Antibody Fv replacements at a helical surface of human DDX59

The starting Fv covered a largely helical surface of the human probable ATP-dependent RNA helicase DDX59, where exposed leucines lay among lysines and acidic residues, bordered by polar loops. All structures were computed, and every effect on binding was a judgement drawn from a model's rating of the predicted interface, with nothing measured.

Target sequence: NVRQIILWVEDPAKKKKLFEILNDKKLFKPPVLVFVDCKLGADLLSEAVQKITGLKSISIHSEKSQIERKNILKGLLEGDYEVVVSTGVLGRGLDLISVRLVVNFDMPSSMDEYVHQIGRVGRLGQNGTAITFINNNSKRLFWDIAKRVKPTGSILPPQLLNSP

Starting Fv: VH: QVQLQESGPGLVKPSQTLSLTCTVSGYTFTDYWIHWVRQAPGQGLEWMGIINPSGGYTSYAQKFKDRLTISKDTSKNQVVLTMTNMDPVDTATYYCARLDFDYSGEYFDYWGHGTLVTVSS VL: DIVMTQTPLSLPVTPGEPASISCRASQSVSSRLAWYQQKPGQAPRLLIYDASNRATGIPPRFSGSGYGTDFTLTINNIESEDAAYYFCQQRSDYPLTFGEGTKVEIK

Structure prediction before any mutation:
Amino acid sequence: NVRQIILWVEDPAKKKKLFEILNDKKLFKPPVLVFVDCKLGADLLSEAVQKITGLKSISIHSEKSQIERKNILKGLLEGDYEVVVSTGVLGRGLDLISVRLVVNFDMPSSMDEYVHQIGRVGRLGQNGTAITFINNNSKRLFWDIAKRVKPTGSILPPQLLNSP
Amino acid sequence: QVQLQESGPGLVKPSQTLSLTCTVSGYTFTDYWIHWVRQAPGQGLEWMGIINPSGGYTSYAQKFKDRLTISKDTSKNQVVLTMTNMDPVDTATYYCARLDFDYSGEYFDYWGHGTLVTVSS
Amino acid sequence: DIVMTQTPLSLPVTPGEPASISCRASQSVSSRLAWYQQKPGQAPRLLIYDASNRATGIPPRFSGSGYGTDFTLTINNIESEDAAYYFCQQRSDYPLTFGEGTKVEIK
């Protein structure tokens, strides 16, 4: 059971919004997975999370060795990391991970990827939340997002609903 | 005020090792990544590699991976570029630059002034 | 490595008119594209980050657009000081490759 929240966030405001979420006692429940669309972005954002919030954070992406990626995921499950920032292409290793909060900092390029990423939340009847940042860069997917999320009762951003 | 300054030899002989130093001031050294970019005379920009001074993580362009090392000295606020087996085609102006990450709603990009390195007998 | 291809390589412009420079990536870089201006004898100056966001202090006549593989830098109301080289750089995957550059000249 996954609560899907869609937030309209312009690119320059995404970092501030993420920090607000991580400081929100109702939303922040470690471990947290944050998805971004690029490797450099994962590296920089994980460092910013640690510096700004004090949370133990690290990045994971394909430039890290398979051994490093396995150790990072183990650390997430064991509490060595509270936040892991990942690119979306590492889905196989992430299939075994279940977290309480997913943040799609960058909207995935397809709905198949979106479904896979939010599937990291809530396992064996546990409740969880998936928060996704969206803006005009993902305009191609607005119809599909609305179709999937609207039946769940979550309020969609007016900028998405009013898009031509 | 943020400053980056490259220093090192202006002339290197073929096959020798180049060592360039990027000294930074005006901000906390470990807060920002530093990358090196070079520009041959009359040519475009060529990205060489990057370092995170906080943990020493580096990544290099494939072209340079066998002879380039980027390292740091936190006590001196310095990043050091070391490149072995220099060749005349390596003649270029070498820049260090700070990679910004928008922490505060402002985005700045700081570059050193560059240092010309000529590789010649 | 991701190859960045700029067109045109040389662009004569008339003051007061708009100009556009194209940058194409060999694979998707999403929005992770920067644009730089470089005047003779100077280090590069960042104009645009993340495809469309102006860096601090950059005049509004500079704008960027694009997503994925095709990107455009537009300079509206060209001024004489805009004569320079312009480079794109992808910031999606290491190495962070640059385009070949476009020389903008006042004609």

Numbering runs sequentially along each chain and follows no antibody scheme. Binder residues are marked VH or VL, and unmarked residues belong to DDX59. Initially, VH Trp33, VH Leu99, VH Phe101 and VL Tyr94 surrounded the patch formed by Leu40 and Leu44. At its edges, VH Asp31 paired with Lys51, VL Asp93 with Lys39, and VL Arg32 with Asp37 and Asp106. Each candidate was built from the best design so far, called the current lead, and compared with it.

The first candidate combined VH N52H with VL N53I and VL R91N, and came out far behind the starting design in the prediction. The original contacts were faint: VH Asn52 with Glu47, VL Asn53 with Pro12, and VL Arg91 with Cys38 and Leu40. The altered Fv could not be placed reliably on the target, so no new contacts were available to explain the loss.

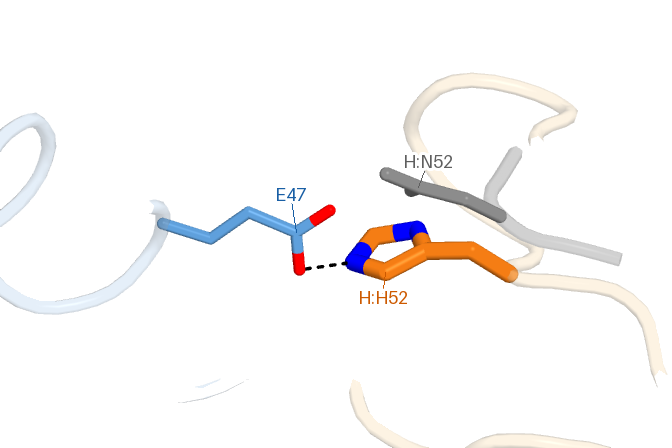
VH N52H is shown near Glu47, with the old side chain gray, the new one orange and the target's residues blue. Here and below, any dashes link polar atoms that lie close in one sampled model; only those that persist from model to model count as bonds in the text.

With VL S31R, VL R32Y and VL A34N, predicted affinity increased, and this candidate became the current lead. VL Ser31 had only grazed Asp11 and Asn137, whereas arginine formed salt bridges with Asp11 and Asp106, despite the nearby positive charge of Lys14. VL Tyr32 exchanged the former salt bridges to Asp37 and Asp106 for hydrogen bonds and rested against Asp37 and Cys38. VL residue 34 made no lasting contact in either form. Broader coverage of the acidic patch by CDR-L1 was a plausible cause, although the replacements were not tested separately.

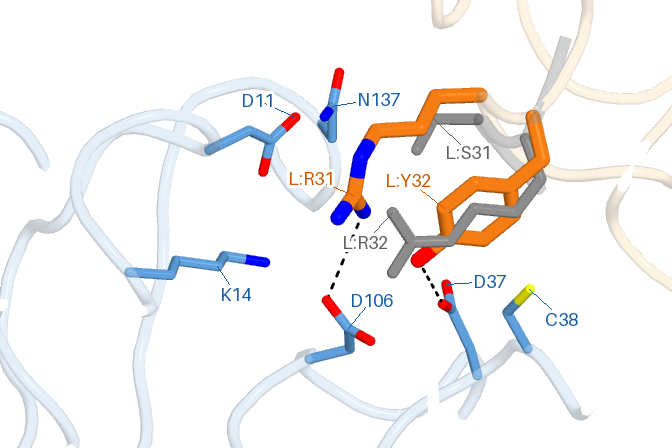
VL R32Y and VL S31R are shown with Asp11, Lys14, Asp37, Cys38, Asp106 and Asn137.

VH Y103F, VH S104Y and VL N34A together were expected to hurt slightly and were dropped. VH Tyr103 had lain against Lys15 and Leu45, while phenylalanine met Lys15, Lys16 and Phe19. The new VH Tyr104 only brushed Ile52, and VL residue 34 stayed clear of the target. Elsewhere, VH Asn52 lost a hydrogen bond to Glu47 and VH Ser59 gained one to Glu63, leaving no clear cause for the small decline.

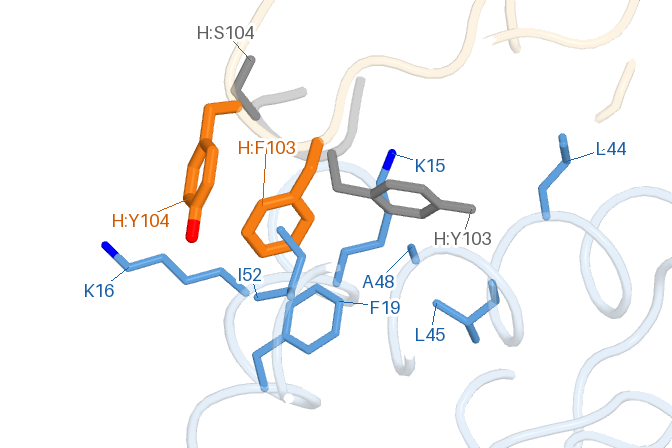
VH Y103F and VH S104Y are shown with target residues including Lys15, Lys16, Phe19, Leu45 and Ile52.

The single replacement VH Y57H left predicted affinity about the same, and the lead was retained. Tyrosine had made marginal contact with Asp43, and the smaller histidine made none that persisted. This CDR-H2 side chain therefore appeared to contribute little in that pose.

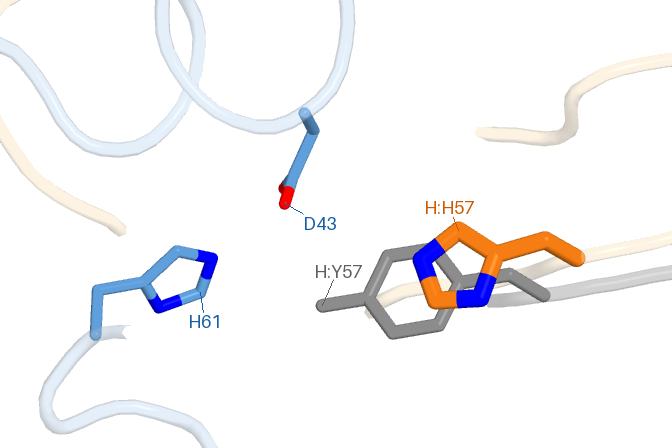
VH Y57H is shown with Asp43 and His61.

Pairing VH Y107W with VL Y94D decreased predicted affinity sharply, and neither was kept. VH Tyr107 had scarcely reached Lys15, but VL Tyr94 had fitted against Lys39, Leu40 and Glu63 and hydrogen-bonded to Asp43. No dependable pose emerged for the candidate. Aspartate would remove the aromatic surface and bring a negative charge near Asp43 and Glu63, a likely penalty, though the tryptophan may also have contributed.

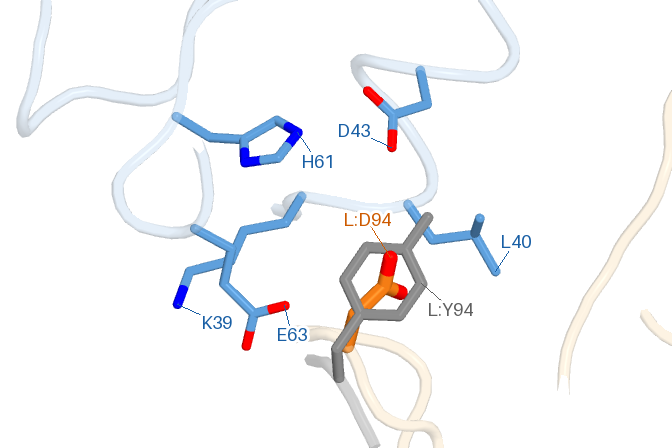
VL Y94D is shown with Lys39, Leu40, Asp43, His61 and Glu63.

The candidate carrying VH L99G and VH Y103F came out ahead in the prediction and became the current lead. Glycine gave up the leucine's contact with Leu40, and the pose shifted, taking VH residue 103 from Lys15 and Leu45 to Asp11 and Pro12. VH Trp33 and VH Tyr57 settled against Glu47 and VH Ser54 against Lys51, while VH Phe101 left Leu44. Glycine's flexibility may have let CDR-H3 rearrange, but the gain could not be assigned to either replacement.

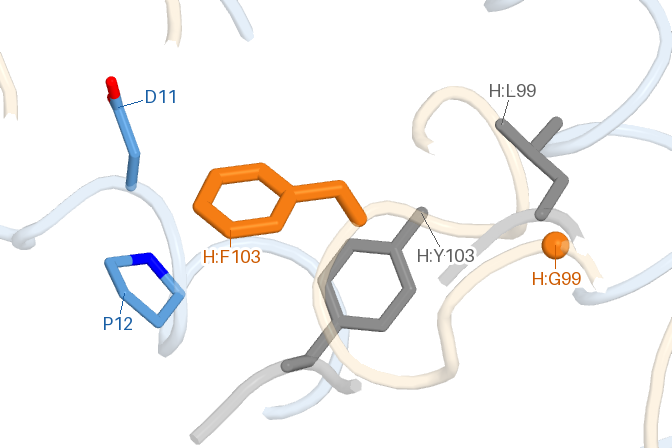
VH Y103F and VH L99G are shown with Asp11 and Pro12, the old binder laid onto the new pose.

VH Y57R with the reversion VH F103Y was expected to hurt greatly, so the lead stood. VH Arg57 added a salt bridge to the existing contact with Glu47. VH Tyr103 left Asp11 and Pro12 for Ala48 and Lys51, hydrogen-bonding to the latter, and VH Asp102 gained a salt bridge to Lys15. VH Thr30 and VH Ser54 lost hold of Lys51, and VH Phe101 lost a backbone hydrogen bond to Lys15. These mixed changes did not explain so large a loss.

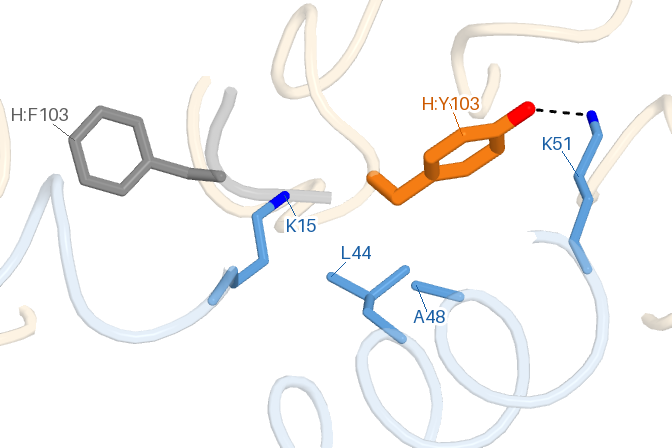
VH F103Y is shown with Lys15, Leu44, Ala48 and Lys51, the old binder laid onto the new pose.

When VH G99L was combined with VL D50Y, predicted affinity decreased and the pair was discarded. Leucine reached Leu40 and Leu44, which glycine had not, and VL Tyr50 removed a negative charge near Asp11 without forming a contact of its own. Both looked locally favorable, but the pose shifted and VH Thr30 and VH Ser54 let go of Lys51. The rearrangement may have offset the added nonpolar contact.

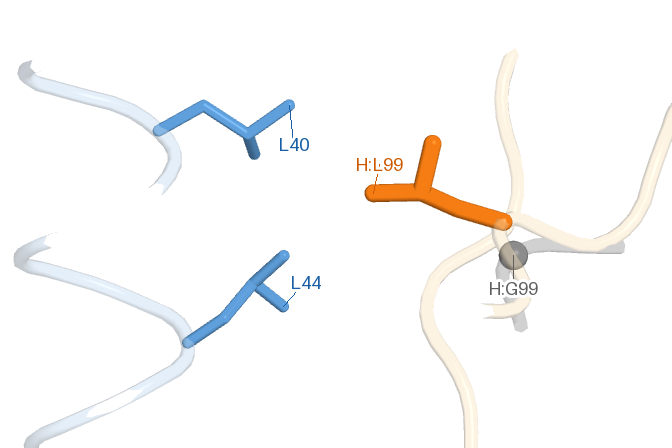
VH G99L is shown with Leu40 and Leu44, the old binder laid onto the new pose.

VH D102W and VH F103H came out behind in the prediction and were not retained. In a shifted pose, VH residue 102 moved from Pro12 to Ala48, Lys51 and Ile52. VH His103 made a backbone hydrogen bond to Lys15 in place of the phenylalanine's contacts with Asp11 and Pro12. The tryptophan thus found a partly nonpolar site, but perhaps at the expense of its neighbor's side-chain packing.

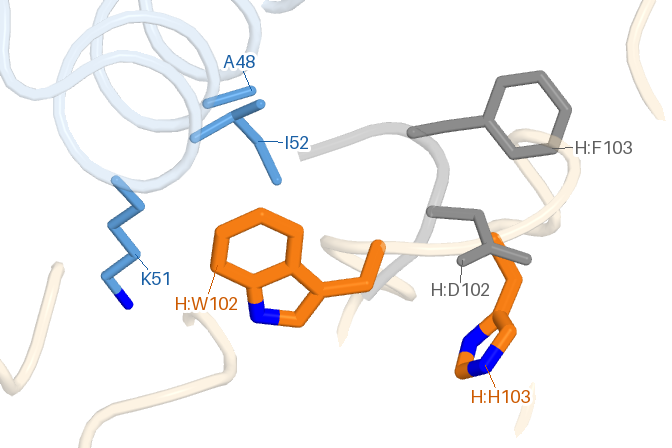
VH D102W and VH F103H are shown with Ala48, Lys51 and Ile52, the old binder laid onto the new pose.

A candidate with VH G99L, VH E106F and VL N34A was expected to hurt binding and was set aside. Leucine again reached Leu40 and Leu44, and VL residue 34 remained out of contact. VH Phe106 lay against Gly41 and Leu44 but could not reproduce the glutamate's hydrogen bond to the Gly41 backbone. Losing that polar anchor was one possible cause.

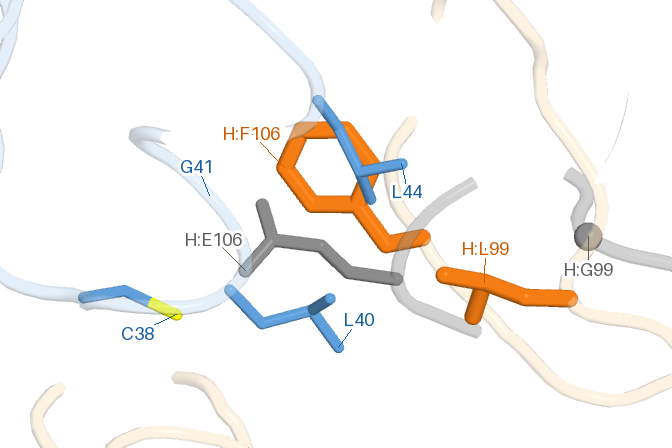
VH E106F and VH G99L are shown with Cys38, Leu40, Gly41 and Leu44.

When VH G99L was combined with VH D100Y, predicted affinity increased, and both were carried forward. The pose shifted, with VH Leu99 covering Leu40 and Leu44 and VH Trp33 gaining contacts with Leu40 and Asp43 and a hydrogen bond to Glu47. VH residue 100 had no stable target contact before or after. Because the same leucine had appeared in two losing candidates, its value seemed to depend on context, and removing the adjacent aspartate may have helped indirectly through the shape of the loop.

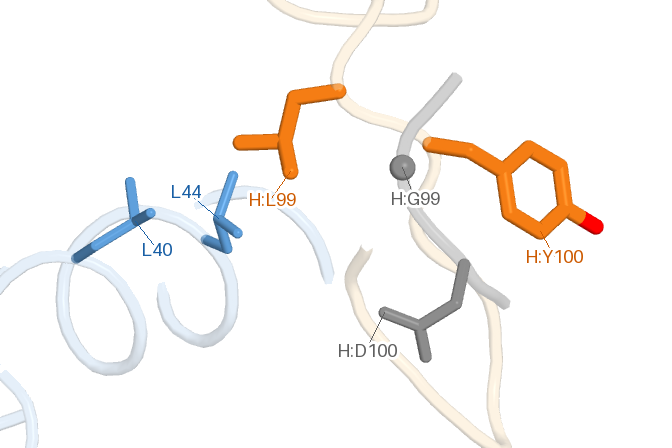
VH G99L and VH D100Y are shown with Leu40 and Leu44.

VH F101W, VL N34A and VL D50G came out behind this new lead in the prediction and were dropped. Tryptophan kept the phenylalanine's contact with Leu44 and added Lys15 and Ala48, but VH Phe103 lost Ile52. Neither VL position engaged the target before or after. The larger ring may have displaced VH Phe103, although indirect effects from VL remained possible.

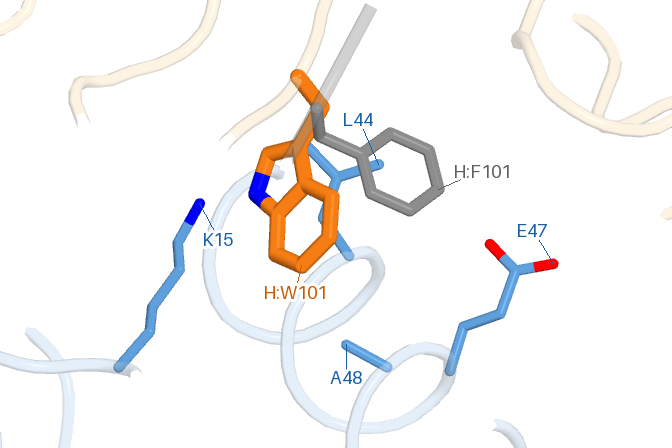
VH F101W is shown with Lys15, Leu44, Glu47 and Ala48.

With VH Y100H, VH E106Q and VL N34A, predicted affinity decreased and the lead was unchanged. Of these positions, only VH residue 106 touched the target. In the current lead its glutamate lay against Leu44 and formed a salt bridge with Lys15, whereas neutral glutamine preserved only the Leu44 contact. VH Phe101 gained contacts with Lys15, Leu45 and Ala48, while VH Phe103 lost Ile52.

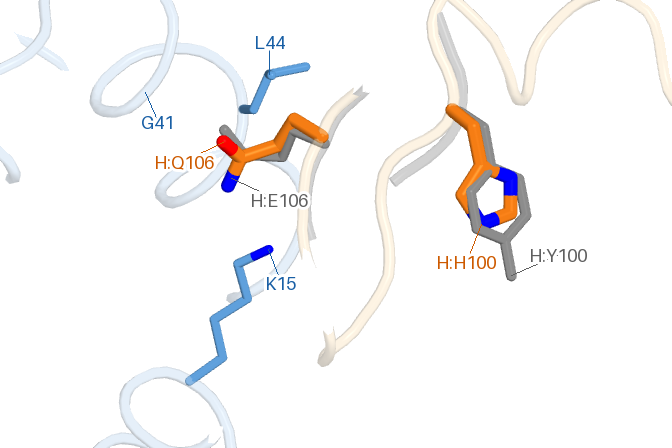
VH E106Q and VH Y100H are shown with Lys15, Gly41 and Leu44.

VH Y100H and VL N34A on their own were expected to help slightly, and this candidate became the current lead. Neither position contacted the target, so the benefit was presumably indirect, perhaps through the new contacts of VH Phe101 with Lys15 and Ala48. The preceding candidate differed only by VH E106Q, which isolated that replacement as unfavorable in the prediction and suggested that the charge facing Lys15 mattered.

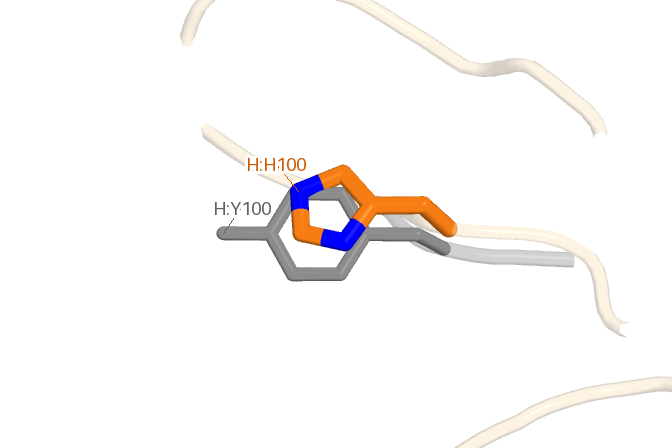
VH Y100H is shown with no target residue close enough to be drawn.

The combination of VH H100D, VH F101W and VH E106Y came out behind in the prediction and was not kept. VH residue 100 stayed away from the target, and VH Trp101 held Lys15 and Ala48 but lost Leu44. VH Tyr106 touched Lys15 and Leu44 without the glutamate's salt bridge. VH Trp33 also left Leu40, and VH Phe103 left Ile52, suggesting that both charge pairing and nonpolar fit had suffered.

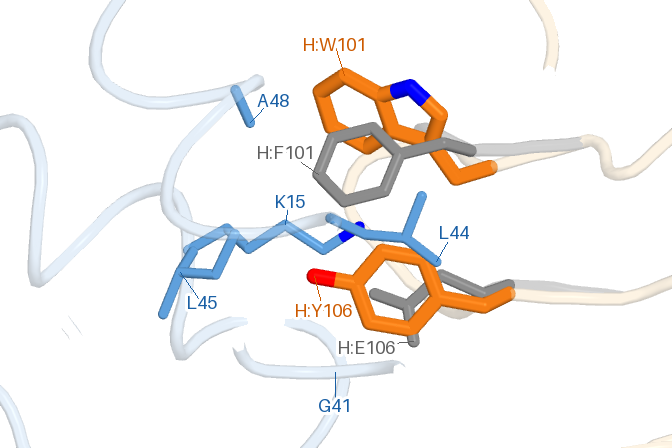
VH F101W and VH E106Y are shown with Lys15, Gly41, Leu44, Leu45 and Ala48.

VH E106Y with VL D50E decreased predicted affinity, and the lead stood. Tyrosine spread over Lys15, Gly41 and Leu44, while VL residue 50 remained out of contact. The salt bridge to Lys15 disappeared, as did the contact of VH Phe103 with Ile52. Aromatic surface again seemed a poor substitute for the glutamate's charge.

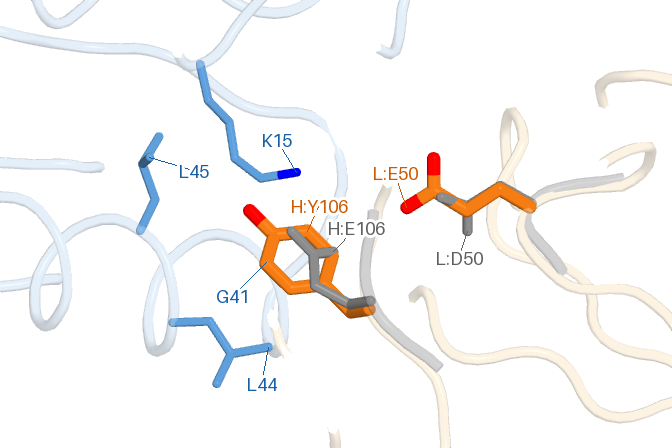
VH E106Y and VL D50E are shown with Lys15, Gly41, Leu44 and Leu45.

VL R91Y came out about level in the prediction and was not adopted. Arginine and tyrosine both merely skimmed Cys38 and Leu40. VL Ser92 gained a hydrogen bond to the Asp37 backbone and VL Tyr94 reached His61, possibly balancing the departure of VH Phe103 from Ile52.

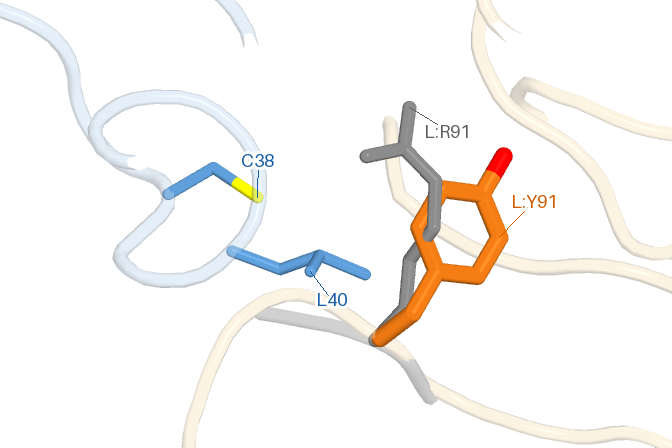
VL R91Y is shown with Cys38 and Leu40.

The best design overall was the lead produced by VH Y100H and VL N34A. It differed from the starting Fv by VH D100H, VH Y103F, VL S31R and VL R32Y, and came out far ahead of it in the prediction, with a confidently modelled interface.

Final Fv: VH: QVQLQESGPGLVKPSQTLSLTCTVSGYTFTDYWIHWVRQAPGQGLEWMGIINPSGGYTSYAQKFKDRLTISKDTSKNQVVLTMTNMDPVDTATYYCARLHFDFSGEYFDYWGHGTLVTVSS VL: DIVMTQTPLSLPVTPGEPASISCRASQSVSRYLAWYQQKPGQAPRLLIYDASNRATGIPPRFSGSGYGTDFTLTINNIESEDAAYYFCQQRSDYPLTFGEGTKVEIK

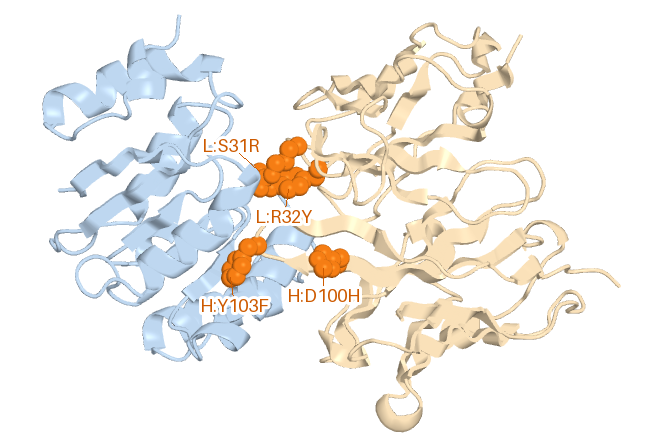
The whole final complex is shown with the target pale blue, the binder pale orange and the side chains that differ from the start as orange spheres.

Taken together, the predictions favored a binder that covered Leu40 and Leu44 with nonpolar and aromatic side chains, supplied here by VH Trp33, VH Leu99, VH Phe101 and VL Tyr94, with VH Phe103 extending to Phe19 and Ile52. Around that center they favored complementary polar groups: VL Arg31 facing Asp11 and Asp106, VL Tyr32 hydrogen-bonding to Asp37 and Asp106, and a negatively charged VH Glu106 facing Lys15. VH Asp31 and VL Asp93 paired with Lys51 and Lys39, though neither was varied. In the final pose, histidine or tyrosine appeared to suit the noncontacting VH position 100.

The predictions disfavored neutral or aromatic replacements for VH Glu106, with glutamine the only isolated case. On evidence from combined replacements, they also argued against tryptophan at VH position 101 and aspartate at VL position 94. Extra bulk or a new salt bridge did not by itself improve predicted binding, and such gains were best judged alongside the contacts lost elsewhere.